The site on this target, a DinB-like domain-containing protein from Spirochaetota, sets a mixed chemical problem. Acidic side chains lie close to lysines, and between them are greasy patches formed by leucine, isoleucine, proline and tyrosine. A binder must therefore satisfy charge and cover nonpolar surface within the same small area. Here the binder was a nanobody, a single antibody domain that makes contact mainly through three loops, CDR1, CDR2 and CDR3.

Target sequence: MSFYTIKNELELFYDTLYEYEDLILQIPKKIIDYRPDTDSWTIREHIAHTADKELSEYITFISSITIQSTVDNDNFLACRKYDLNNIYNILDQIRKTRSLLYKQIKWINQNEWDSIFIGKTTGLRKPLTVWLDNFSNHGHEHLDYIKRNIKIWYEKNFSA

Starting nanobody sequence: QVQLQESGGGLVQAGGSLRLSCAASGSPIYSNLVTWYRQAPGKQREWVATMISRSTLFYASSVEGRFTLSRDNAKNTVYLQMNSLKPEDTAVYYCNLYEGQDDYWGQGTQVTVSS

The two are predicted to dock like this:
């Protein structure tokens, strides 16, 4: 993966944060907890999952690039830094985690990107480029689900 | 005080076009959620399209590909361009602005599509 491709992914990833904020801050609060069907998540659940997963992935990233990677990643719920009932806290956690990741990534020499591997010491590790792509795709996937929930709510609800 | 004024409705032949306008005062449209609904006689009010703040647009399946939202920030106005109109599009079209957890409504504008 070329330098230009990796840089574009970081920019797109950061830009999707603004889209999360625009959608969540502007829609009626009653849509946030709407569940389209029994097998679907609410918008709140998607955002909370995104916050939790991205924090867990960031901890794994830090552990992978430091010699002193003894951090226990199994209890990420104990590391949660937001109030689940406050949607703005959840968004703030996403912003903080992505900002920390971006800051770390921009200091890594371009020549080293394909030789840096991310993953738990007891699990499968991936090159940094693959790991970043997966990180970005996960965020984008949940954004698409949020958009789908909004559309379904409007199509099935006749009063604003 | 937030106020909305819809305009642009009228009578048009099937296959024709109309552009509806929703002009707002008392609150900027670019930082708020603007929604078009429509209501035909004897039917429930139906969602048509929603513009969220900067660039996210949603369309009901029944109008997607035929209707287009746009805005003019200088005029504080949202537009609904309606193309390939069908008789089933006949309704009173209402603009709604969602701001500060409150809904604000216009008076509605009549669209009639003859076959």
């Amino acid at each position: 993966m070329s330098f230009y491709t990796i840089k574009n992914e970081l920019e797109l990833f950061y830009d999707t944060l603004y889209e999360y904020e625009d959608l969540i801050l502007q829609i009626p609060k009653k849509i946030i907890d709407y569940r389209p069907d029994t097998d679907s998540w609410t918008i709140r659940e998607h955002i909370a999952h995104t916050a939790d997963k991205e924090l867990s992935e960031y901890i794994t990233f830090i552990s992978s690039i430091t010699i002193q990677s003894t951090v226990d990643n199994d209890n990420f719920l104990a590391c949660r830094k937001y109030d689940l009932n406050n949607i703005y806290n959840i968004l703030d956690q996403i912003r903080k985690t992505r900002s920390l990741l971006y800051k770390q990534i921009k200091w890594i020499n371009q020549n080293e990107w394909d030789s840096i591997f991310i993953g738990k010491t007891t699990g499968l590790r991936k090159p940094l480029t693959v790991w970043l792509d997966n990180f970005s795709n996960h965020g984008h996937e949940h954004l698409d689900y949020i958009k789908r929930n909004i559309k379904i709510w409007y199509e099935k609800n006749f009063s604003a | 005080q937030v106020q909305l004024q819809e305009s642009g409705g009228g009578l048009v032949q099937a296959g024709g076009s109309l552009r509806l306008s929703c002009a707002a005062s008392g609150s900027p449209i670019y930082s708020n959620l603007v929604t078009w609904y429509r209501q035909a006689p004897g039917k429930q009010r139906e969602w048509v399209a929603t513009m969220i703040s900067r660039s996210t647009l949603f369309y009901a399946s029944s109008v997607e590909g035929r209707f287009t939202l746009s805005r003019d920030n200088a005029k504080n106005t949202v537009y609904l361009q309606m193309n390939s109109l069908k008789p089933e599009d006949t309704a009173v079209y209402y603009c709604n602005l969602y701001e500060g957890q409150d809904d604000y409504w216009g008076q509605g504008t009549q669209v009639t599509v003859s076959s």

Every structure and every verdict on binding below was computed; none was measured in an experiment. Residues are numbered sequentially along each chain as shown.

The target site combined helical residues, among them Tyr18, Glu19, Glu21, Asp22, Leu23, Gln26, Lys147, Ile150, Lys151, Tyr154 and Glu155, with loop residues such as Ile27 and Pro28. In the starting design, the nanobody's CDR2 did much of the work. Its Arg54 formed a salt bridge with the target's Asp22, while Phe58 lay against Leu23, Lys147 and Ile150. Leu33 in CDR1 covered Ile27, and Tyr98 in CDR3 covered Pro28. This design was the first baseline.

The first variant was Y59W + Q101S, one replacement at the end of CDR2 and one in CDR3. It was predicted to bind more weakly than the baseline, which stayed in place. Binder residue 59 kept its backbone hydrogen bond to the target's Lys151, and Gln101 had made only a marginal contact with Lys29, which serine lost. These small changes do not explain the result, and the pair does not show which replacement was responsible.

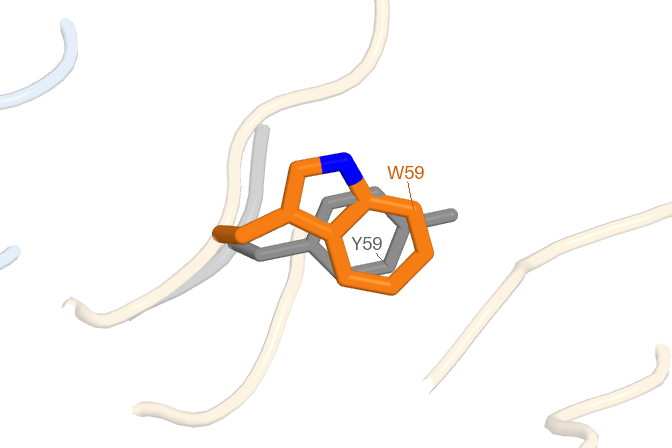
Y59W in close-up, with the old side chain in gray and the new one in orange; target residues appear in blue in these views, but none is close enough to be drawn here. Here and below, any dashes link polar atoms that lie close in one sampled model; a bond that most other predictions lack is treated as absent in the text.

The next variant carried N96V alone, at the start of CDR3. It was predicted to bind far worse, and the baseline was kept. Asn96 had only grazed the target's Ala160, and the variant could not be placed reliably on the target. Valine lacks asparagine's polar side chain, so residue 96 may have mattered more to the loop than to the target, but the contacts cannot confirm this.

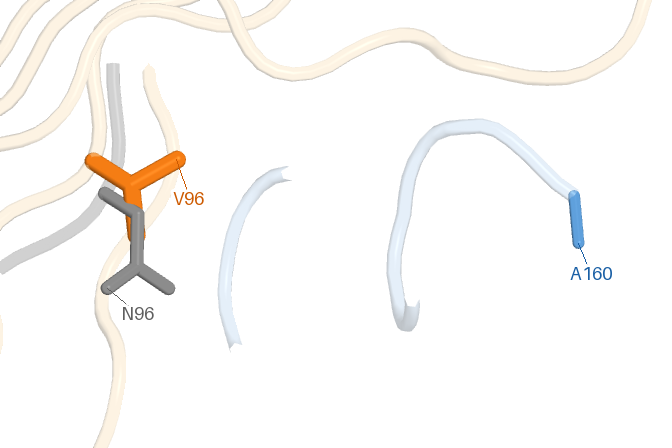
N96V beside the target's Ala160.

R54G + F58I + Y98N changed two CDR2 residues and one in CDR3. Predicted binding was greatly reduced, so the baseline was unchanged. Before the change, Arg54 paired with Asp22, Phe58 covered Leu23, Lys147 and Ile150, and Tyr98 covered Pro28. The variant had no dependable modelled position from which to read new contacts. Glycine has no side chain with which to replace arginine's charge, which probably contributed, but the three effects cannot be separated.

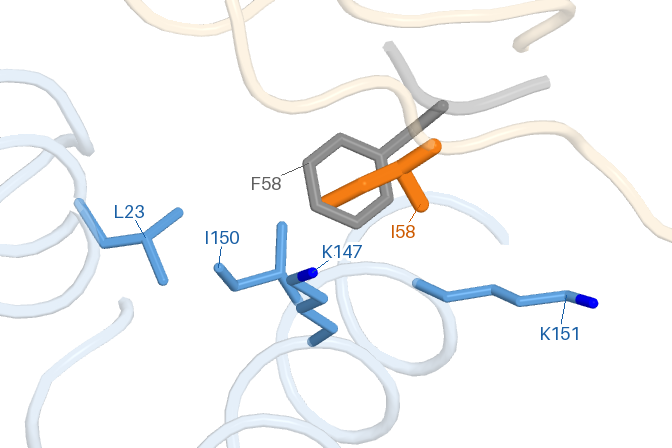
F58I near the target's Leu23, Lys147, Ile150 and Lys151.

Another triple variant, S31Y + L33G + F58S, altered two CDR1 residues and one in CDR2. It was predicted to be strongly deleterious and was not carried forward. Ser31 had made slight contact with Gln26, whereas Leu33 and Phe58 had covered nonpolar parts of the target. Glycine and serine offer much less nonpolar surface, a likely part of the problem. The model gave no trustworthy placement, however, and the share of each replacement is unknown.

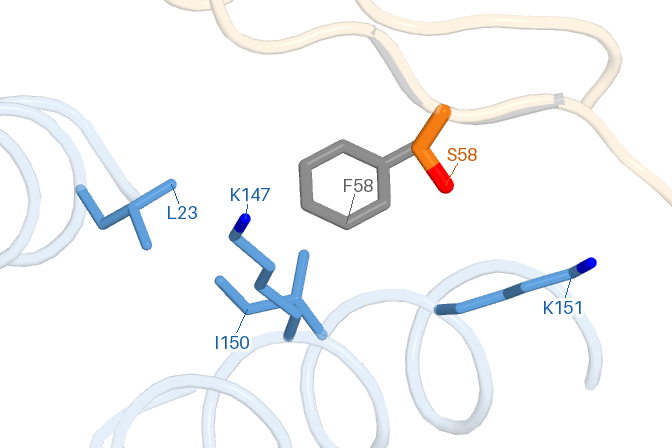
F58S, laid onto the earlier design's pose, near the target's Leu23, Lys147, Ile150 and Lys151.

D103L was tested alone, late in CDR3. It was predicted to bind better, and Leu103 became part of the baseline. Asp103 had rested against the target's Ala160, a small nonpolar residue that offers an acidic side chain no charge partner. Leucine showed no lasting contact in this model, so the gain cannot be credited to a new one. Removing a poorly matched negative charge is a plausible reason.

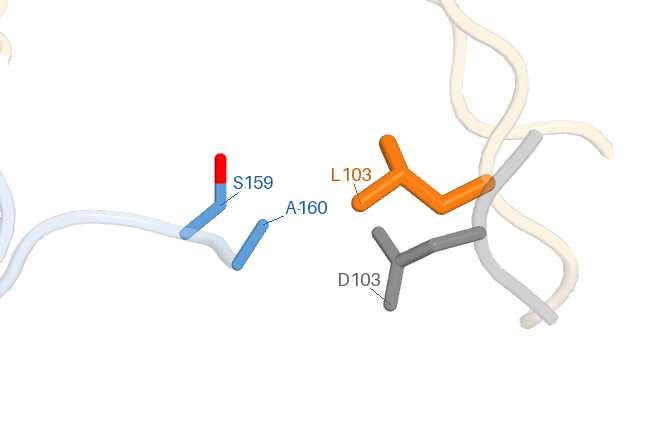
D103L near the target's Ser159 and Ala160.

S31T + S53G + F58L, one replacement in CDR1 and two in CDR2, came next. The variant was predicted to improve binding, and all three replacements entered the baseline. Thr31 still only brushed Gln26, and Leu58 still covered Lys147 and Ile150. Gly53 gained a backbone hydrogen bond to Gln26. Elsewhere, the unchanged Arg54 now lay against Tyr18 and added a backbone hydrogen bond to Asp22, while Ser61 hydrogen-bonded to Lys151. These added contacts may account for the improvement, though no single replacement can claim it.

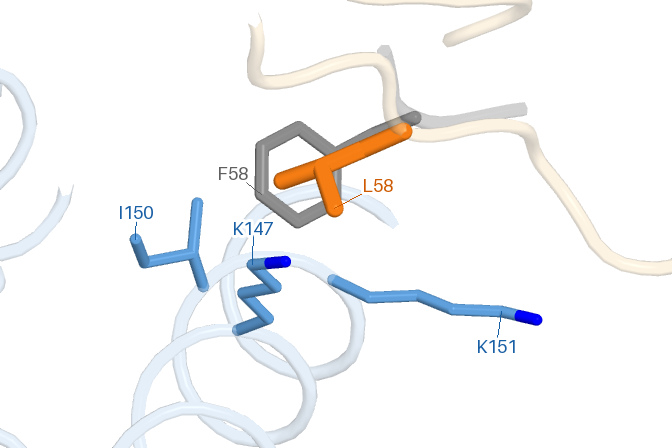
F58L near the target's Lys147, Ile150 and Lys151.

The variant N32E + T50I + R54H changed one CDR1 residue and two in CDR2. It was predicted to bind more weakly, and the baseline held. Glu32 touched Gln26 as lightly as Asn32 had, and Ile50 still covered Tyr154, as Thr50 had. The clearest change was at residue 54: histidine kept a hydrogen bond to Asp22 but lost arginine's salt bridge and its contact with Tyr18. That loss is a reasonable suspect, not an isolated cause.

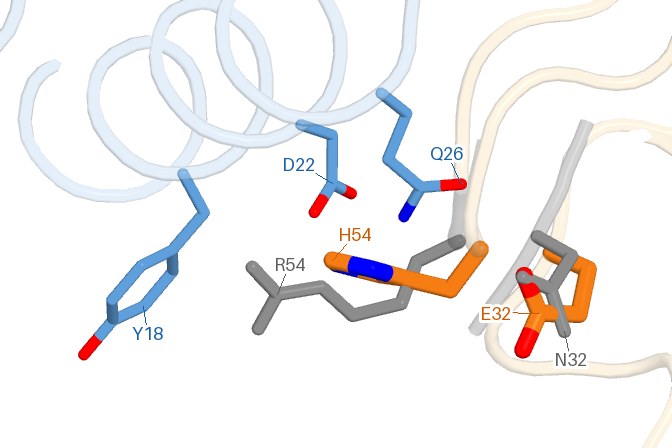
R54H and N32E near the target's Tyr18, Asp22 and Gln26.

L103V returned to the CDR3 position near Ala160. Predicted binding was essentially unchanged, and the baseline kept Leu103. In the baseline, Leu103 rested on Ala160; valine made no lasting contact there. Both side chains are nonpolar and uncharged, which may be why exchanging them mattered so little, and the contact with Ala160 appeared dispensable.

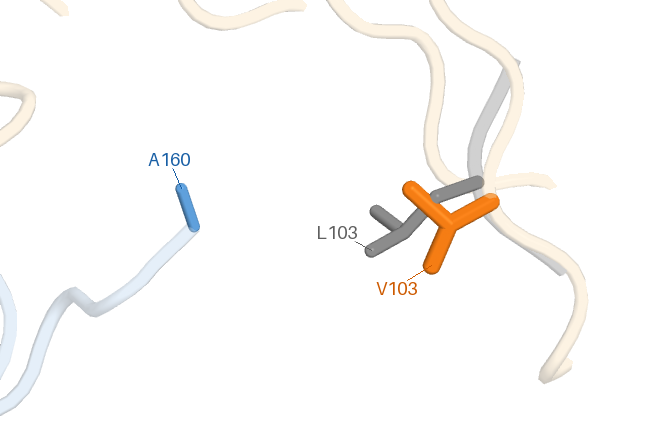
L103V beside the target's Ala160.

R54Q put glutamine at the CDR2 arginine position. It was predicted to impair binding, so Arg54 remained in the baseline. The backbone hydrogen bond to Asp22 survived, but the salt bridge to that residue and the contact with Tyr18 disappeared. Binder residue Gln44 gained a contact with Phe158, evidently without making up the difference. Glutamine is polar but uncharged, so the lost charge pairing probably contributed.

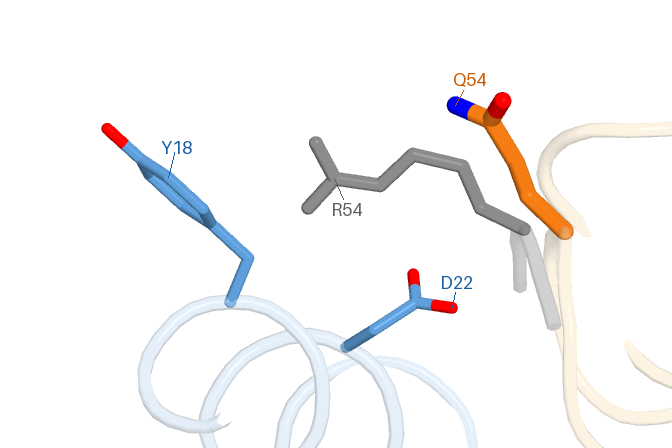
R54Q near the target's Tyr18 and Asp22.

L33E replaced a CDR1 leucine with an acid. The prediction was far weaker binding, and the baseline was retained. Leu33 had covered the target's Ile27; Glu33 instead formed a hydrogen bond to Tyr154. One polar contact was gained, but a nonpolar one was lost. The likely difficulty is that a negative charge is a poor substitute for a greasy side chain beside isoleucine.

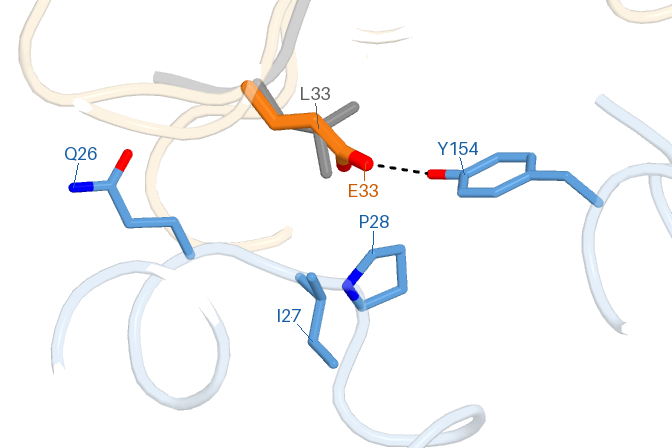
L33E near the target's Gln26, Ile27, Pro28 and Tyr154.

With R54A, the CDR2 arginine was cut back to a small nonpolar residue. The variant was predicted to bind worse and was set aside. Ala54 only grazed Asp22, having lost the salt bridge, the backbone hydrogen bond and the contact with Tyr18. Thr31 gained a backbone hydrogen bond to Gln26 as Gly53 lost its own, Gln44 reached Phe158, and Thr56 lost its hydrogen bond to Glu19. The simplest inference is that alanine could not replace arginine's charge or reach.

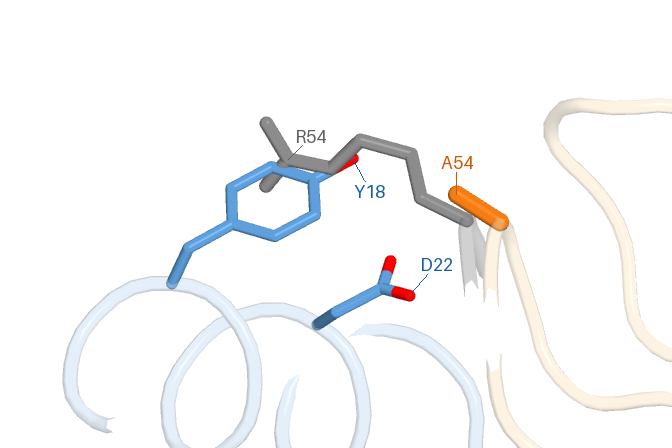
R54A near the target's Tyr18 and Asp22.

S55H + T56Y placed two larger, ring-bearing side chains side by side in CDR2. Predicted binding fell sharply, and the baseline stood. His55 lost Ser55's slight contact with Glu19. Tyr56 kept the hydrogen bond to Glu19 and covered Glu19, Leu23 and Lys147, more of the target than Thr56 had. Yet the neighboring Arg54 lost all its listed contacts with Tyr18 and Asp22. The added bulk may have disturbed the loop, but the pair does not reveal which side chain did so.

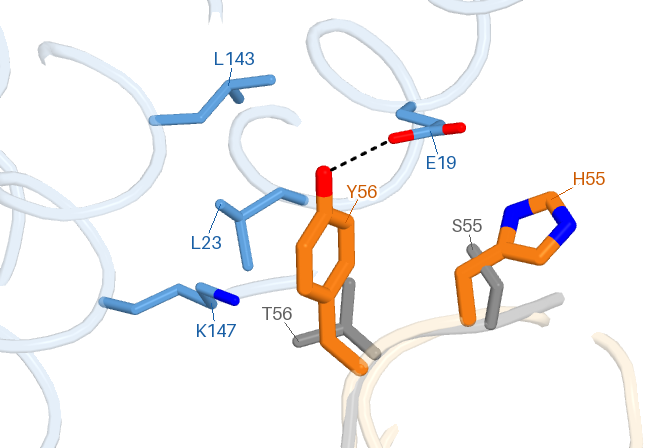
T56Y and S55H near the target's Glu19, Leu23, Leu143 and Lys147.

Y59W was now tried by itself. It was predicted to be deleterious, and the baseline kept Tyr59. The backbone hydrogen bond to Lys151 was gone, leaving only slight contact with Lys151 and Glu155. Tryptophan's greater size may suit this position poorly. The result also showed that, in this later baseline, the replacement was unfavorable without any change at residue 101.

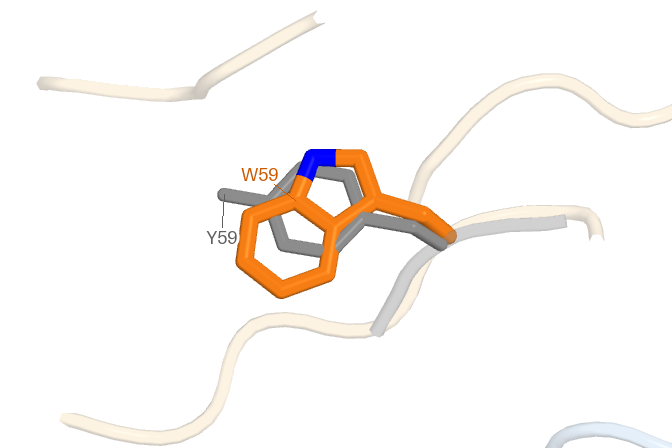
Y59W in the later baseline, with no target residue close enough to be drawn.

Y98R exchanged the CDR3 tyrosine for arginine. It was predicted to be neutral, and the baseline continued with Tyr98. Arg98 still covered Pro28, and its side chain added a hydrogen bond to the backbone of Ala160. Tyr37, Gln44 and Ser55 also gained contacts, with Ala160, Phe158 and Glu19 respectively. The preserved cover over Pro28 may explain why binding held up, but the contacts do not explain why the additions brought no benefit.

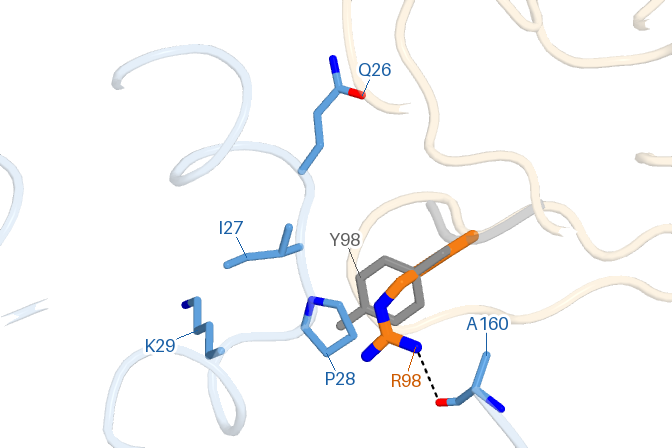
Y98R near the target's Gln26, Ile27, Pro28, Lys29 and Ala160.

T50Y + S55R introduced two larger side chains into CDR2. The variant was predicted to bind far more weakly, so neither replacement was kept. Thr50 had rested against Tyr154, while Ser55 had lightly touched Glu19. No dependable modelled complex remained to show what the new residues did. Crowding by the larger side chains is possible, but the contacts offer no direct evidence and the two changes were not separated.

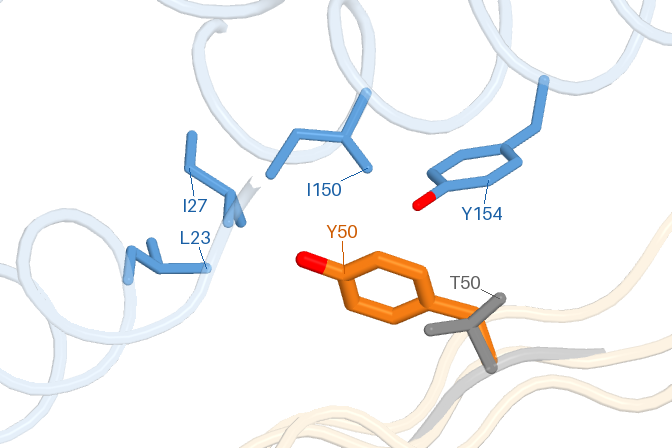
T50Y near the target's Leu23, Ile27, Ile150 and Tyr154.

I52L + T56I + L58T revised three CDR2 positions. Binding was predicted to be much worse, and the baseline was preserved. Ile52 had covered Leu23, Ile27 and Ile150; Leu52 covered Asp22 and Ile27. Ile56 exchanged Thr56's hydrogen bond to Glu19 for nonpolar contact with Glu19 while still covering Leu23, and Thr58 stayed against Lys147 and Ile150. Leu33 moved from Ile27 to Pro28, Ser55 reached Glu19, and Arg54 gained a salt bridge with Glu21. Residue 52's lost nonpolar contacts may have hurt, but no one replacement can be blamed.

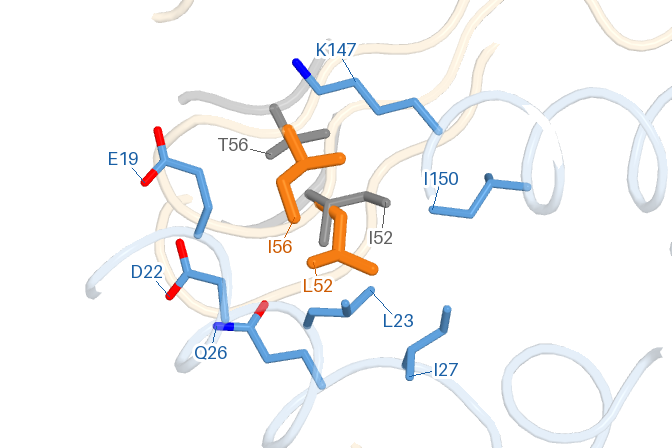
I52L and T56I near the target's Glu19, Asp22, Leu23, Gln26, Ile27, Lys147 and Ile150.

N32K + T56I joined a CDR1 replacement to one in CDR2. It was predicted to bind more tightly, and both replacements were carried forward. Lys32 touched Gln26 as lightly as Asn32 had. Ile56 gave up the hydrogen bond to Glu19 but covered both Glu19 and Leu23. Arg54 gained a salt bridge with Glu21, and Thr31 gained a backbone hydrogen bond to Gln26, while Gly53 lost its own and Leu33 lost Ile27. The extra charge pairing may have helped, but the benefit belongs to the pair.

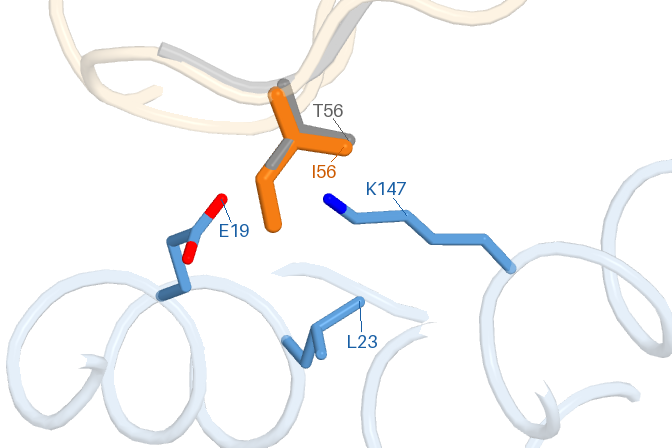
T56I near the target's Glu19, Leu23 and Lys147.

G53L + S55N + Y98E spanned CDR2 and CDR3. It was predicted to impair binding severely, and the baseline was left as it was. Gly53 and Ser55 had made only light contacts, with Asp22 and Gln26 and with Glu19 and Asp22 respectively, while Tyr98 had covered Pro28. The variant had no reliable modelled placement. Glutamate is a charged, less suitable cover for proline, which may have contributed, but the separate effects remain unknown.

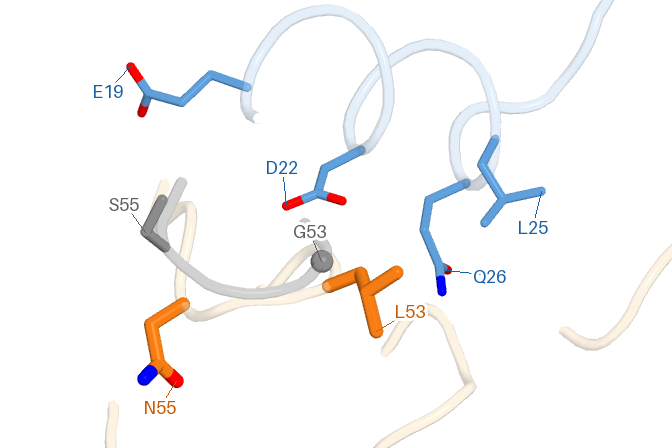
G53L and S55N near the target's Glu19, Asp22, Leu25 and Gln26.

The best design overall was therefore the baseline containing D103L, S31T, S53G, F58L, N32K and T56I. It was predicted to bind far better than the starting design.

Final nanobody sequence: QVQLQESGGGLVQAGGSLRLSCAASGSPIYTKLVTWYRQAPGKQREWVATMIGRSILLYASSVEGRFTLSRDNAKNTVYLQMNSLKPEDTAVYYCNLYEGQDLYWGQGTQVTVSS

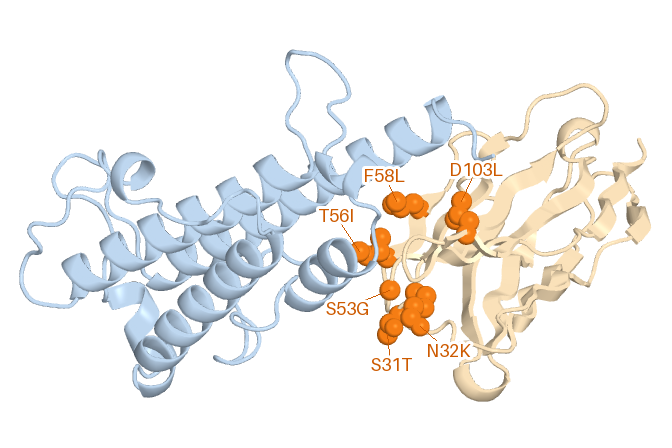
The whole final complex, with the target in pale blue, the binder in pale orange and the side chains that differ from the start as orange spheres.

What this target wants from a binder, according to these predictions, is a positive charge for its acidic patch and well-fitted nonpolar cover around it. Arg54 is the clearest case. In the final model it paired with Glu21 and Asp22 and lay against Tyr18; glutamine and alanine were each unfavorable alone, and histidine and glycine appeared only in weaker combinations. The predictions favor keeping arginine there.

Position 33 favors leucine, which covered Pro28 in the final model; glutamate alone was strongly unfavorable. Nonpolar residues also served at 52, 56 and 58, where the final design used isoleucine, isoleucine and leucine to cover Ile27, Leu23, Ile150 and their neighbors. The evidence there is less direct, because those positions changed only in combinations, and Ile56 appeared in both a stronger and a much weaker variant. Tyr98 covered Pro28, and arginine served about equally well; asparagine and glutamate occurred only in poor combinations.

Tyr59 is favored over tryptophan, and Asn96 over valine, even though Asn96 barely met the target. At 103, leucine was favored over aspartate, and valine matched leucine, so an uncharged, nonpolar side chain seems sufficient. Larger residues at 50 and 55 are best approached cautiously: each one tried came in a weaker combination, though none was tested alone. Trp47, against Lys151, Tyr154 and Glu155, and Glu64, paired with Lys151, also carried contacts in the final model, but neither was varied. The predictions favor preserving these contacts while avoiding acids over nonpolar patches, loss of charge at 54, and added bulk where the CDR2 loop runs close to the target.